# Reading a minibinder's interface with an Lrp/AsnC regulator

The target is an Lrp/AsnC family transcriptional regulator from DPANN archaea, possibly just one domain of it: MEQNIDEKDRKILKVLEDHGEYTTRQIHKKTLIPPTTIHNRIRRMKKGDIIRKFTVELDDSKVGRGFSAYVLISANLQALKQKKKTQYDLAKEIRRMYFIERVDVVSGGTDLVAIVRVKDVEEFDKILLGKLQLLEGIEKTQSLIVIHKTQ

The starting binder has 73 residues: GNHDKERVLMITLYKEPGNIYFYVEISIKRGYYYIKVLKYKDGKVIKEKRKKYKDISFQEAEQKADELRKELQ

Predicted structure:
Amino acid sequence: MEQNIDEKDRKILKVLEDHGEYTTRQIHKKTLIPPTTIHNRIRRMKKGDIIRKFTVELDDSKVGRGFSAYVLISANLQALKQKKKTQYDLAKEIRRMYFIERVDVVSGGTDLVAIVRVKDVEEFDKILLGKLQLLEGIEKTQSLIVIHKTQ
Amino acid sequence: GNHDKERVLMITLYKEPGNIYFYVEISIKRGYYYIKVLKYKDGKVIKEKRKKYKDISFQEAEQKADELRKELQ
Repeated sequence: MEQNIDEKDRKILKVLEDHGEYTTRQIHKKTLIPPTTIHNRIRRMKKGDIIRKFTVELDDSKVGRGFSAYVLISANLQALKQKKKTQYDLAKEIRRMYFIERVDVVSGGTDLVAIVRVKDVEEFDKILLGKLQLLEGIEKTQSLIVIHKTQ
Repeated sequence: GNHDKERVLMITLYKEPGNIYFYVEISIKRGYYYIKVLKYKDGKVIKEKRKKYKDISFQEAEQKADELRKELQ
């Protein structure tokens, strides 16, 4: 896999990380890189999966997802192994659930860490007991409730 | 706001064989930690304990929660 990023690519990416909606002209004004170069560099970085997608950052409370938790998940790895599954397969199952913003397989005393966003604690209990609890291979979850989001 | 409302701080789920699981919630209100432990079997609560504690740390609240869960086993 050939992932060559030069200084011009880095300047373009820095602008896009702060202003994903900028046109090539706006990026040109910030970087002084010619617009055709910016266009070609972005196209190449998309094709090469350096730029994986463009997305938006939301105020979760204003869109009905103001209850957030970091969910630490301990897997029953022996039970998963008996089904010829790994913690990576479990993470993929979890990631498909509508309330999961992110899930990572981690090192240390827990196996997975997920970010959950839902409306309130009632919805959280519903998805915890009605979705996550039912997944085979989960032994324990510990949900750390976000009490303040630092901007 | 001036409202004293209970804030949920941590929820822990412990799964066991036989469609048994424990739901443990630690919340805080007016300087008290509130601990709720529910034992479920086949999706229904079959046992529960609720206690509140003042003048303890969060780590101590976790220890109390473990003690309550063990009493329900």

The binder's first strand pairs with the target strand running from E139 to I145. Side chains from the binder's sheet also reach a helical stretch of the target that includes F124, D125, L128, L129 and Q133. Nothing here is measured in a lab: every structure and outcome is a computer prediction.

## The first strand and its neighboring loop

Binder N19 sits in a loop, with no lasting hold on the target. Should N19G be considered a gain-of-binding variant? No, predicted binding is neutral. Glycine makes no lasting contact either, and the starting design remains the running best.

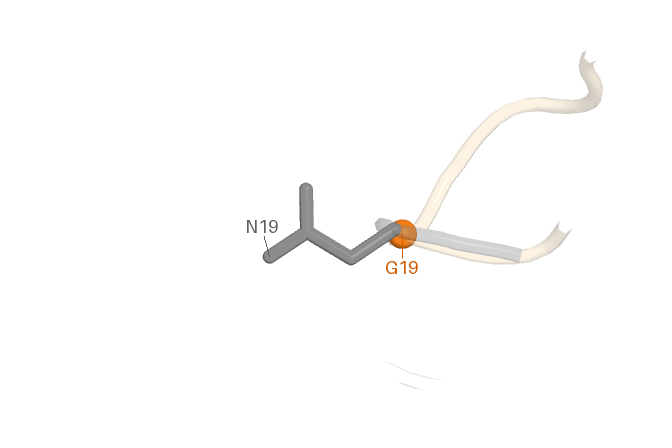
N19G, with no target residue near enough to draw; close-ups show the old side chain in gray, the new one in orange and target residues in blue. These views use one predicted model apiece and draw its polar contacts as dashes; the description keeps to bonds found in a majority of the models.

Binder L13, on the first strand, rests against target L128 and Q133 and hydrogen-bonds to T141, backbone to backbone. Suppose L13D were introduced: what would happen to binding? It is predicted to weaken sharply. The binder no longer has a reliable modelled position, plausibly because burying a charge beside oily L128 is costly.

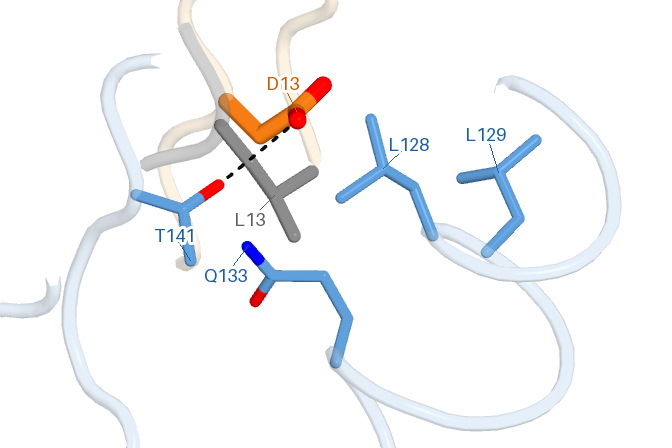
L13D with target L128, L129, Q133 and T141.

Further along, binder K15 hydrogen-bonds to the backbone of target Q133 and L135, lies against Q133, I138 and E139, and pairs its backbone with E139. Would K15F bind any differently from the running best? Yes, more weakly, by prediction. Phenylalanine keeps the packing and pairing and adds target K140, while nearby contacts shuffle. Its ring cannot replace lysine's hydrogen bonds to Q133 and L135, which probably explains the loss.

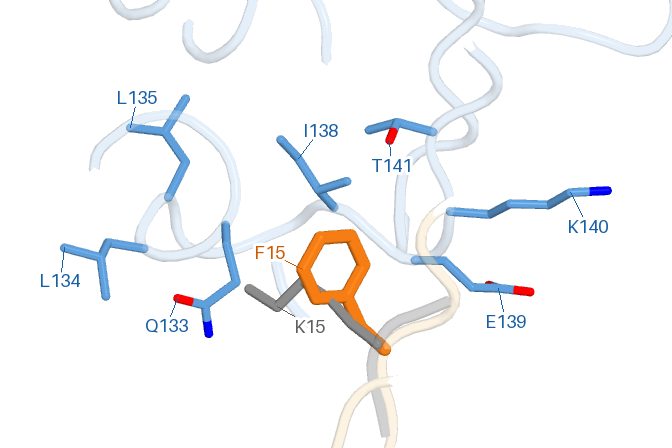
K15F with target Q133, L135, I138, E139 and K140.

Binder L9 shares a backbone hydrogen bond with target I145, while L13 leans on L128 and Q133. Is binding impaired by L9A and L13E together? Yes, predicted binding is badly impaired, and the complex cannot be modelled with confidence. Another acid at position 13 is a natural suspect, but this design cannot separate the two mutations.

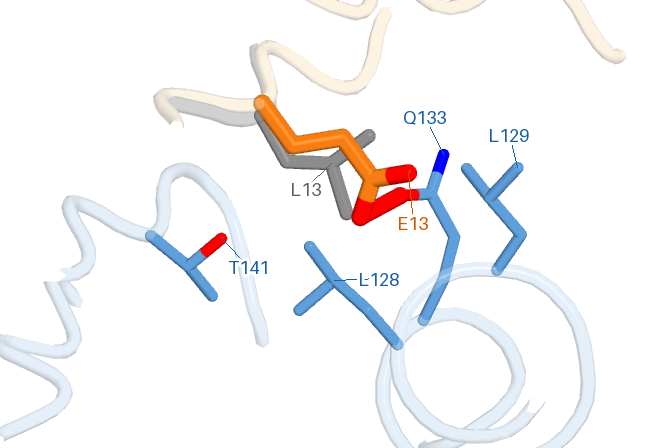
L13E with target L128, L129, Q133 and T141.

Binder V8, early in the first strand, only grazes target V121 and I145, and loop residue G18 has no regular partner. With V8P and G18N together, is binding stronger or weaker? Stronger, the prediction says, and this design becomes the running best. P8 settles against target F67 and V121, while N18 stays uninvolved. Proline's compact, nonpolar ring may suit that patch, though neither mutation is tested alone.

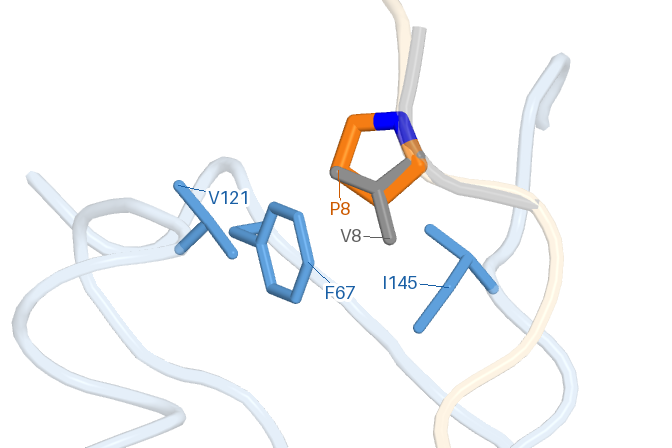
V8P with target F67, V121 and I145.

## The binder's helix and the paired strands

Binder Q59 lies in the helix and does not engage the target. Does Q59S count as a gain of binding? No, the computed effect is neutral. Serine is just as detached, and the mutation is not kept.

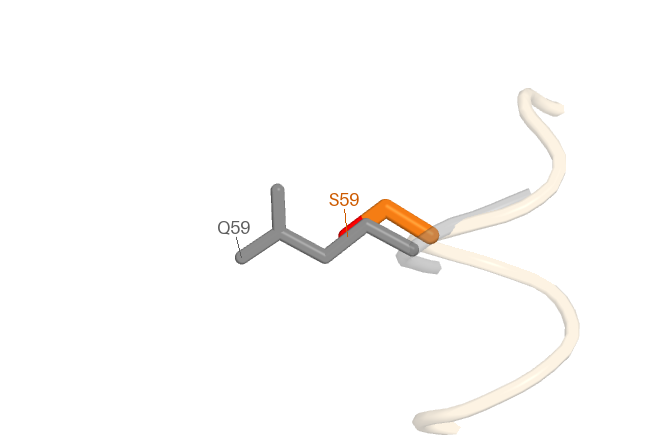
Q59S, with no target residue close enough to show.

Binder L9 contributes its backbone bond to target I145. What would happen to binding with L9E? It is expected to weaken. Glutamate only brushes target S143 and I145, and the bond disappears. Although that bond belongs to the backbone, the side chain apparently influences whether it forms.

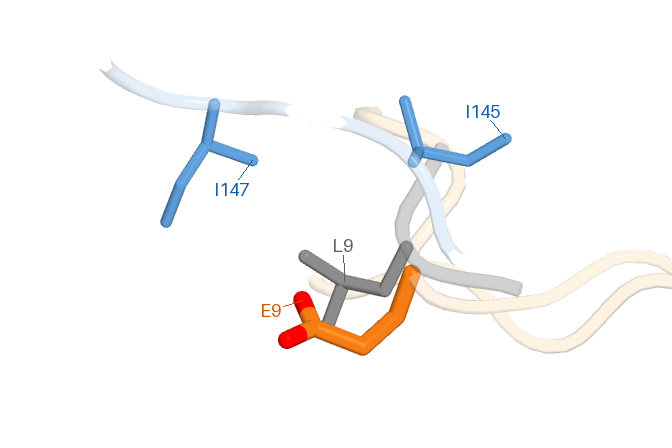
L9E with target I145 and I147.

Would L9Y, at that same link to target I145, bind any differently from the running best? Yes, the model has it binding more weakly. Tyrosine also skims S143 and I145 without making the bond. Since it is uncharged, charge alone seems unable to explain why this end of the pairing loosens.

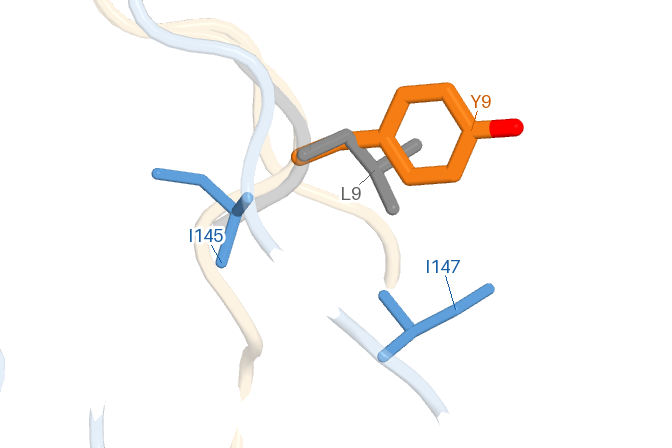
L9Y with target I145 and I147.

Binder I11 presses against target F124 and pairs with the backbone of S143. Does I11M impair binding? Yes, predicted binding suffers. Methionine keeps both interactions and even adds a hydrogen bond to S143, but binder L13, Y21 and Y23 lose their packing with target L128, L129 and D125, respectively. The longer, more flexible side chain may shift how the sheet sits against the target helix.

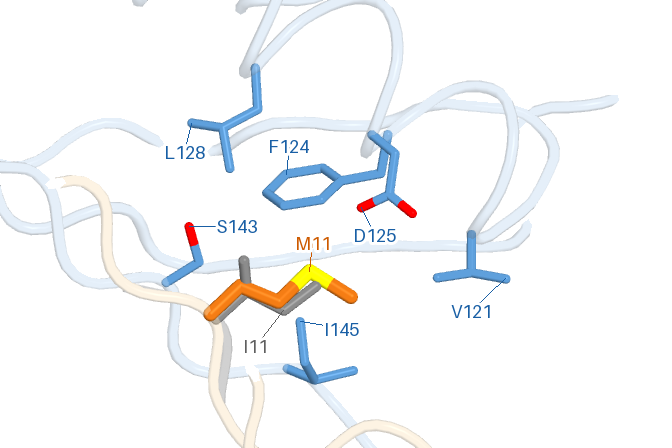
I11M with target F124, D125, L128 and S143.

Binder L13 spans target L128 and Q133. Is binding stronger or weaker with L13V? Neither: it is predicted to be about equal, and leucine stays. Valine retains L128 and the backbone bond to target T141, though it lets go of Q133 and a few neighboring contacts lapse. This smaller hydrophobic residue seems to cover enough of the patch.

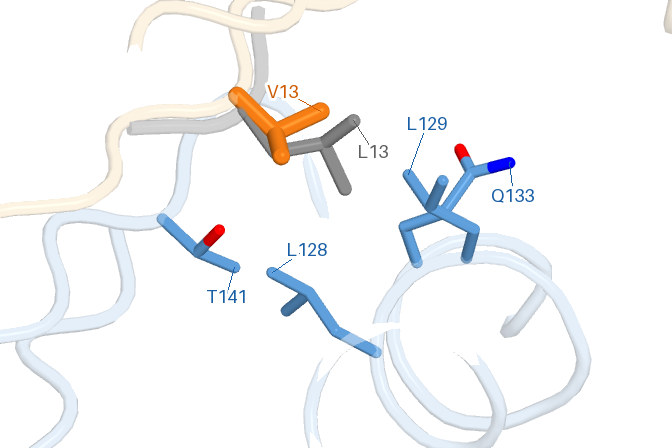
L13V with target L128, L129, Q133 and T141.

Should L9K, replacing the leucine paired with target I145, be considered a gain-of-binding variant? No, it loses a great deal of predicted binding. Lysine makes only glancing contact with target V121 and I145, the backbone bond is gone, and binder Y40 leaves target L129. Glutamate, tyrosine and lysine all lose the same bond, suggesting that leucine helps seat the strand. Why lysine fares worst is unclear.

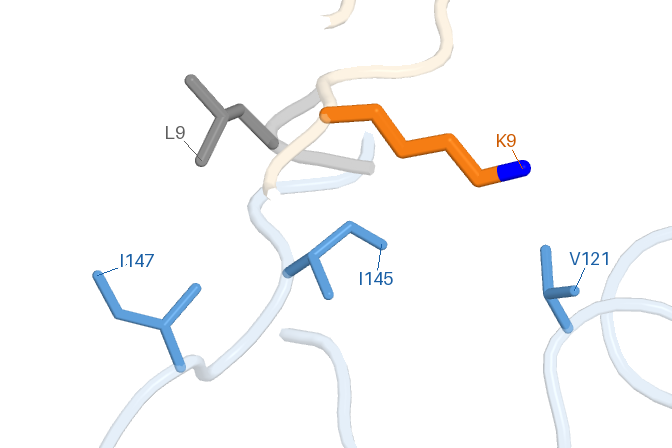
L9K with target V121, I145 and I147.

Binder R69, in the helix, has no persistent contact with the target. Suppose it became R69Y: how would binding respond? The prediction improves, making this the running best. Tyrosine does not engage the target either, and binder T12 loses its contact with target Q142, so the contacts do not explain the gain.

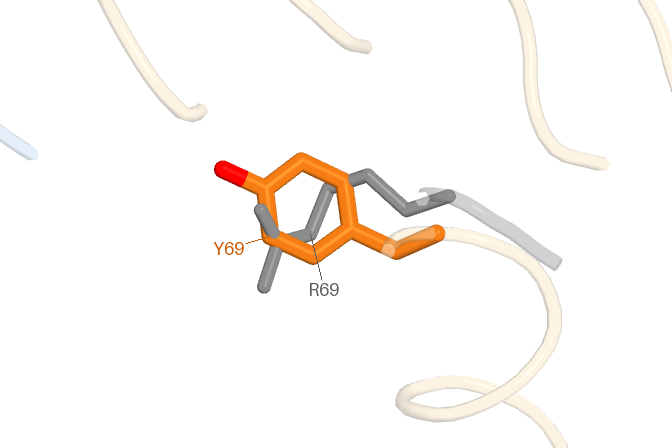
R69Y, with no target residue within drawing range.

## The sheet against the target's helical face

Binder Y23, on the second strand, hydrogen-bonds to target D125 and lies across D125, L128 and L129. Would Y23H bind any differently from the running best? Yes, far more weakly in the model. Histidine scarcely reaches D125, and binder K15 also slips off target I138. The smaller, more polar ring probably cannot both cover the leucines and reach the aspartate.

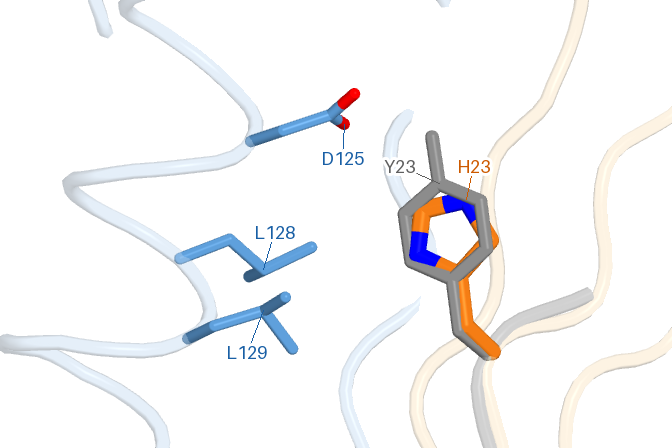
Y23H with target D125, L128 and L129.

In the running best, binder L13 nestles against target L128, Q133 and T141. Is binding impaired by L13A? Yes, according to the prediction. Alanine keeps Q133 and the backbone bond to T141 but loses L128, as does binder Y23. A lone methyl group is likely too small to fill the space.

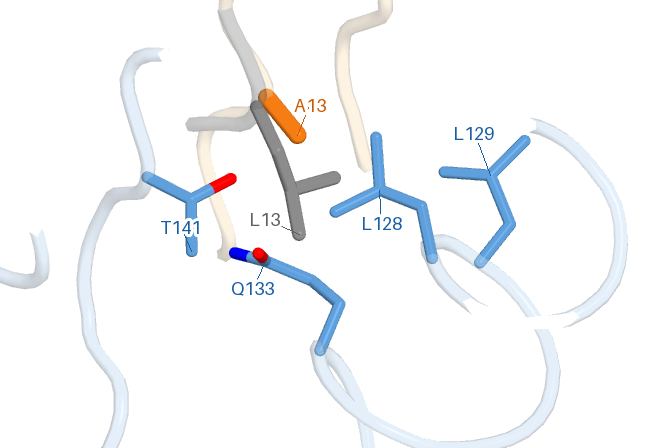
L13A with target L128, L129, Q133 and T141.

Binder E25, on the second strand, sits near target D125, which is also negative. Stronger or weaker with E25R? Predicted binding is stronger, and the mutation joins the running best. Arginine forms a salt bridge with D125, so the gain likely comes from turning repulsion into attraction.

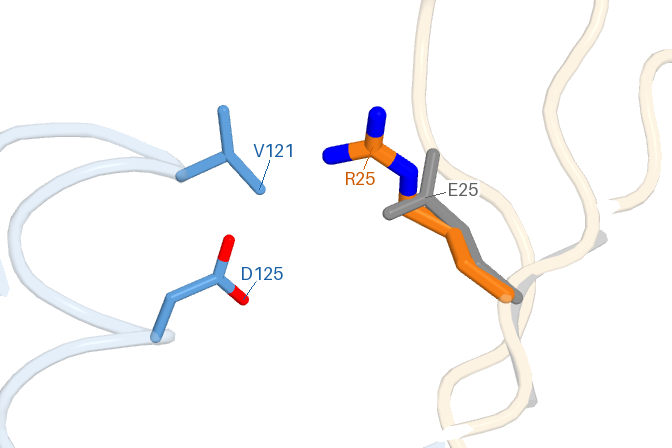
E25R with target V121 and D125.

Does L13I, replacing the leucine that meets target L128, Q133 and T141, gain binding? No, it is predicted to lose binding. Isoleucine holds L128 and the backbone bond but sheds the packing with Q133 and T141, while binder Y23 and Y40 lose target L128 and L129, respectively. Shape probably matters as well as oiliness. Branching near the backbone cannot be the whole story, however, since valine shares it and was tolerated in an earlier background.

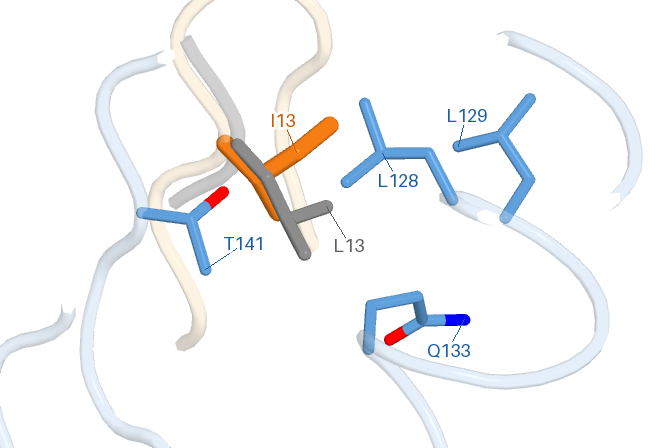
L13I with target L128, L129, Q133 and T141.

Binder I11 leans on target F124, and Y21, on the second strand, on L129 and Q133. What would happen with I11D and Y21S together? Binding is expected to fall steeply. D11 hydrogen-bonds to target S143 and S21 to Q133, but both positions lose their packing, and D11 brings a negative charge near target D125. Binder L13, Y23 and Y40 lose contacts too. The new hydrogen bonds seem a poor trade, though the blame cannot be assigned to either mutation alone.

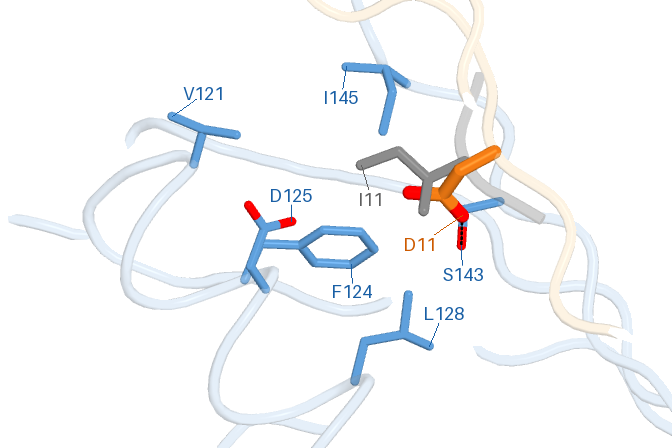
I11D with target F124, D125, L128 and S143.

## What this target wants

The best design overall carries V8P, G18N, E25R and R69Y. Its interface is modelled confidently, and its predicted binding is far better than that of the starting design.

Its sequence is: GNHDKERPLMITLYKEPNNIYFYVRISIKRGYYYIKVLKYKDGKVIKEKRKKYKDISFQEAEQKADELYKELQ

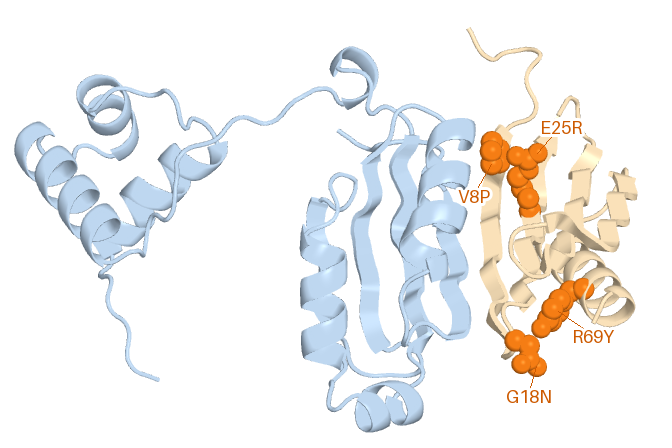
The final complex, with the target in pale blue, the binder in pale orange and side chains that differ from the start as orange spheres.

The predictions favor a binder strand that pairs through positions 9, 11, 13 and 15 with target I145, S143, T141 and E139. They prefer leucine at 9, isoleucine at 11 against target F124, and leucine or valine at 13 against L128. Lysine suits 15, where it can hydrogen-bond to the target backbone. Proline at 8 fits beside target F67 and V121, although its benefit is seen only together with N18.

On the binder's second strand, the predictions favor tyrosine at 23, bridging target D125 and the neighboring leucines, and arginine at 25 to complement D125. Binder Y21 and Y40 complete the cover over target L129, though neither is tested alone. Tyrosine at 69 is also favored, for reasons the interface does not reveal.

The changes to avoid, by these predictions, are acids on the hydrophobic patch or near target D125, smaller residues that uncover L128, and substitutions at binder position 9 that loosen the strand pairing. Even conservative swaps such as I11M and L13I can cost predicted binding, so the shape of each side chain deserves as much attention as its chemistry.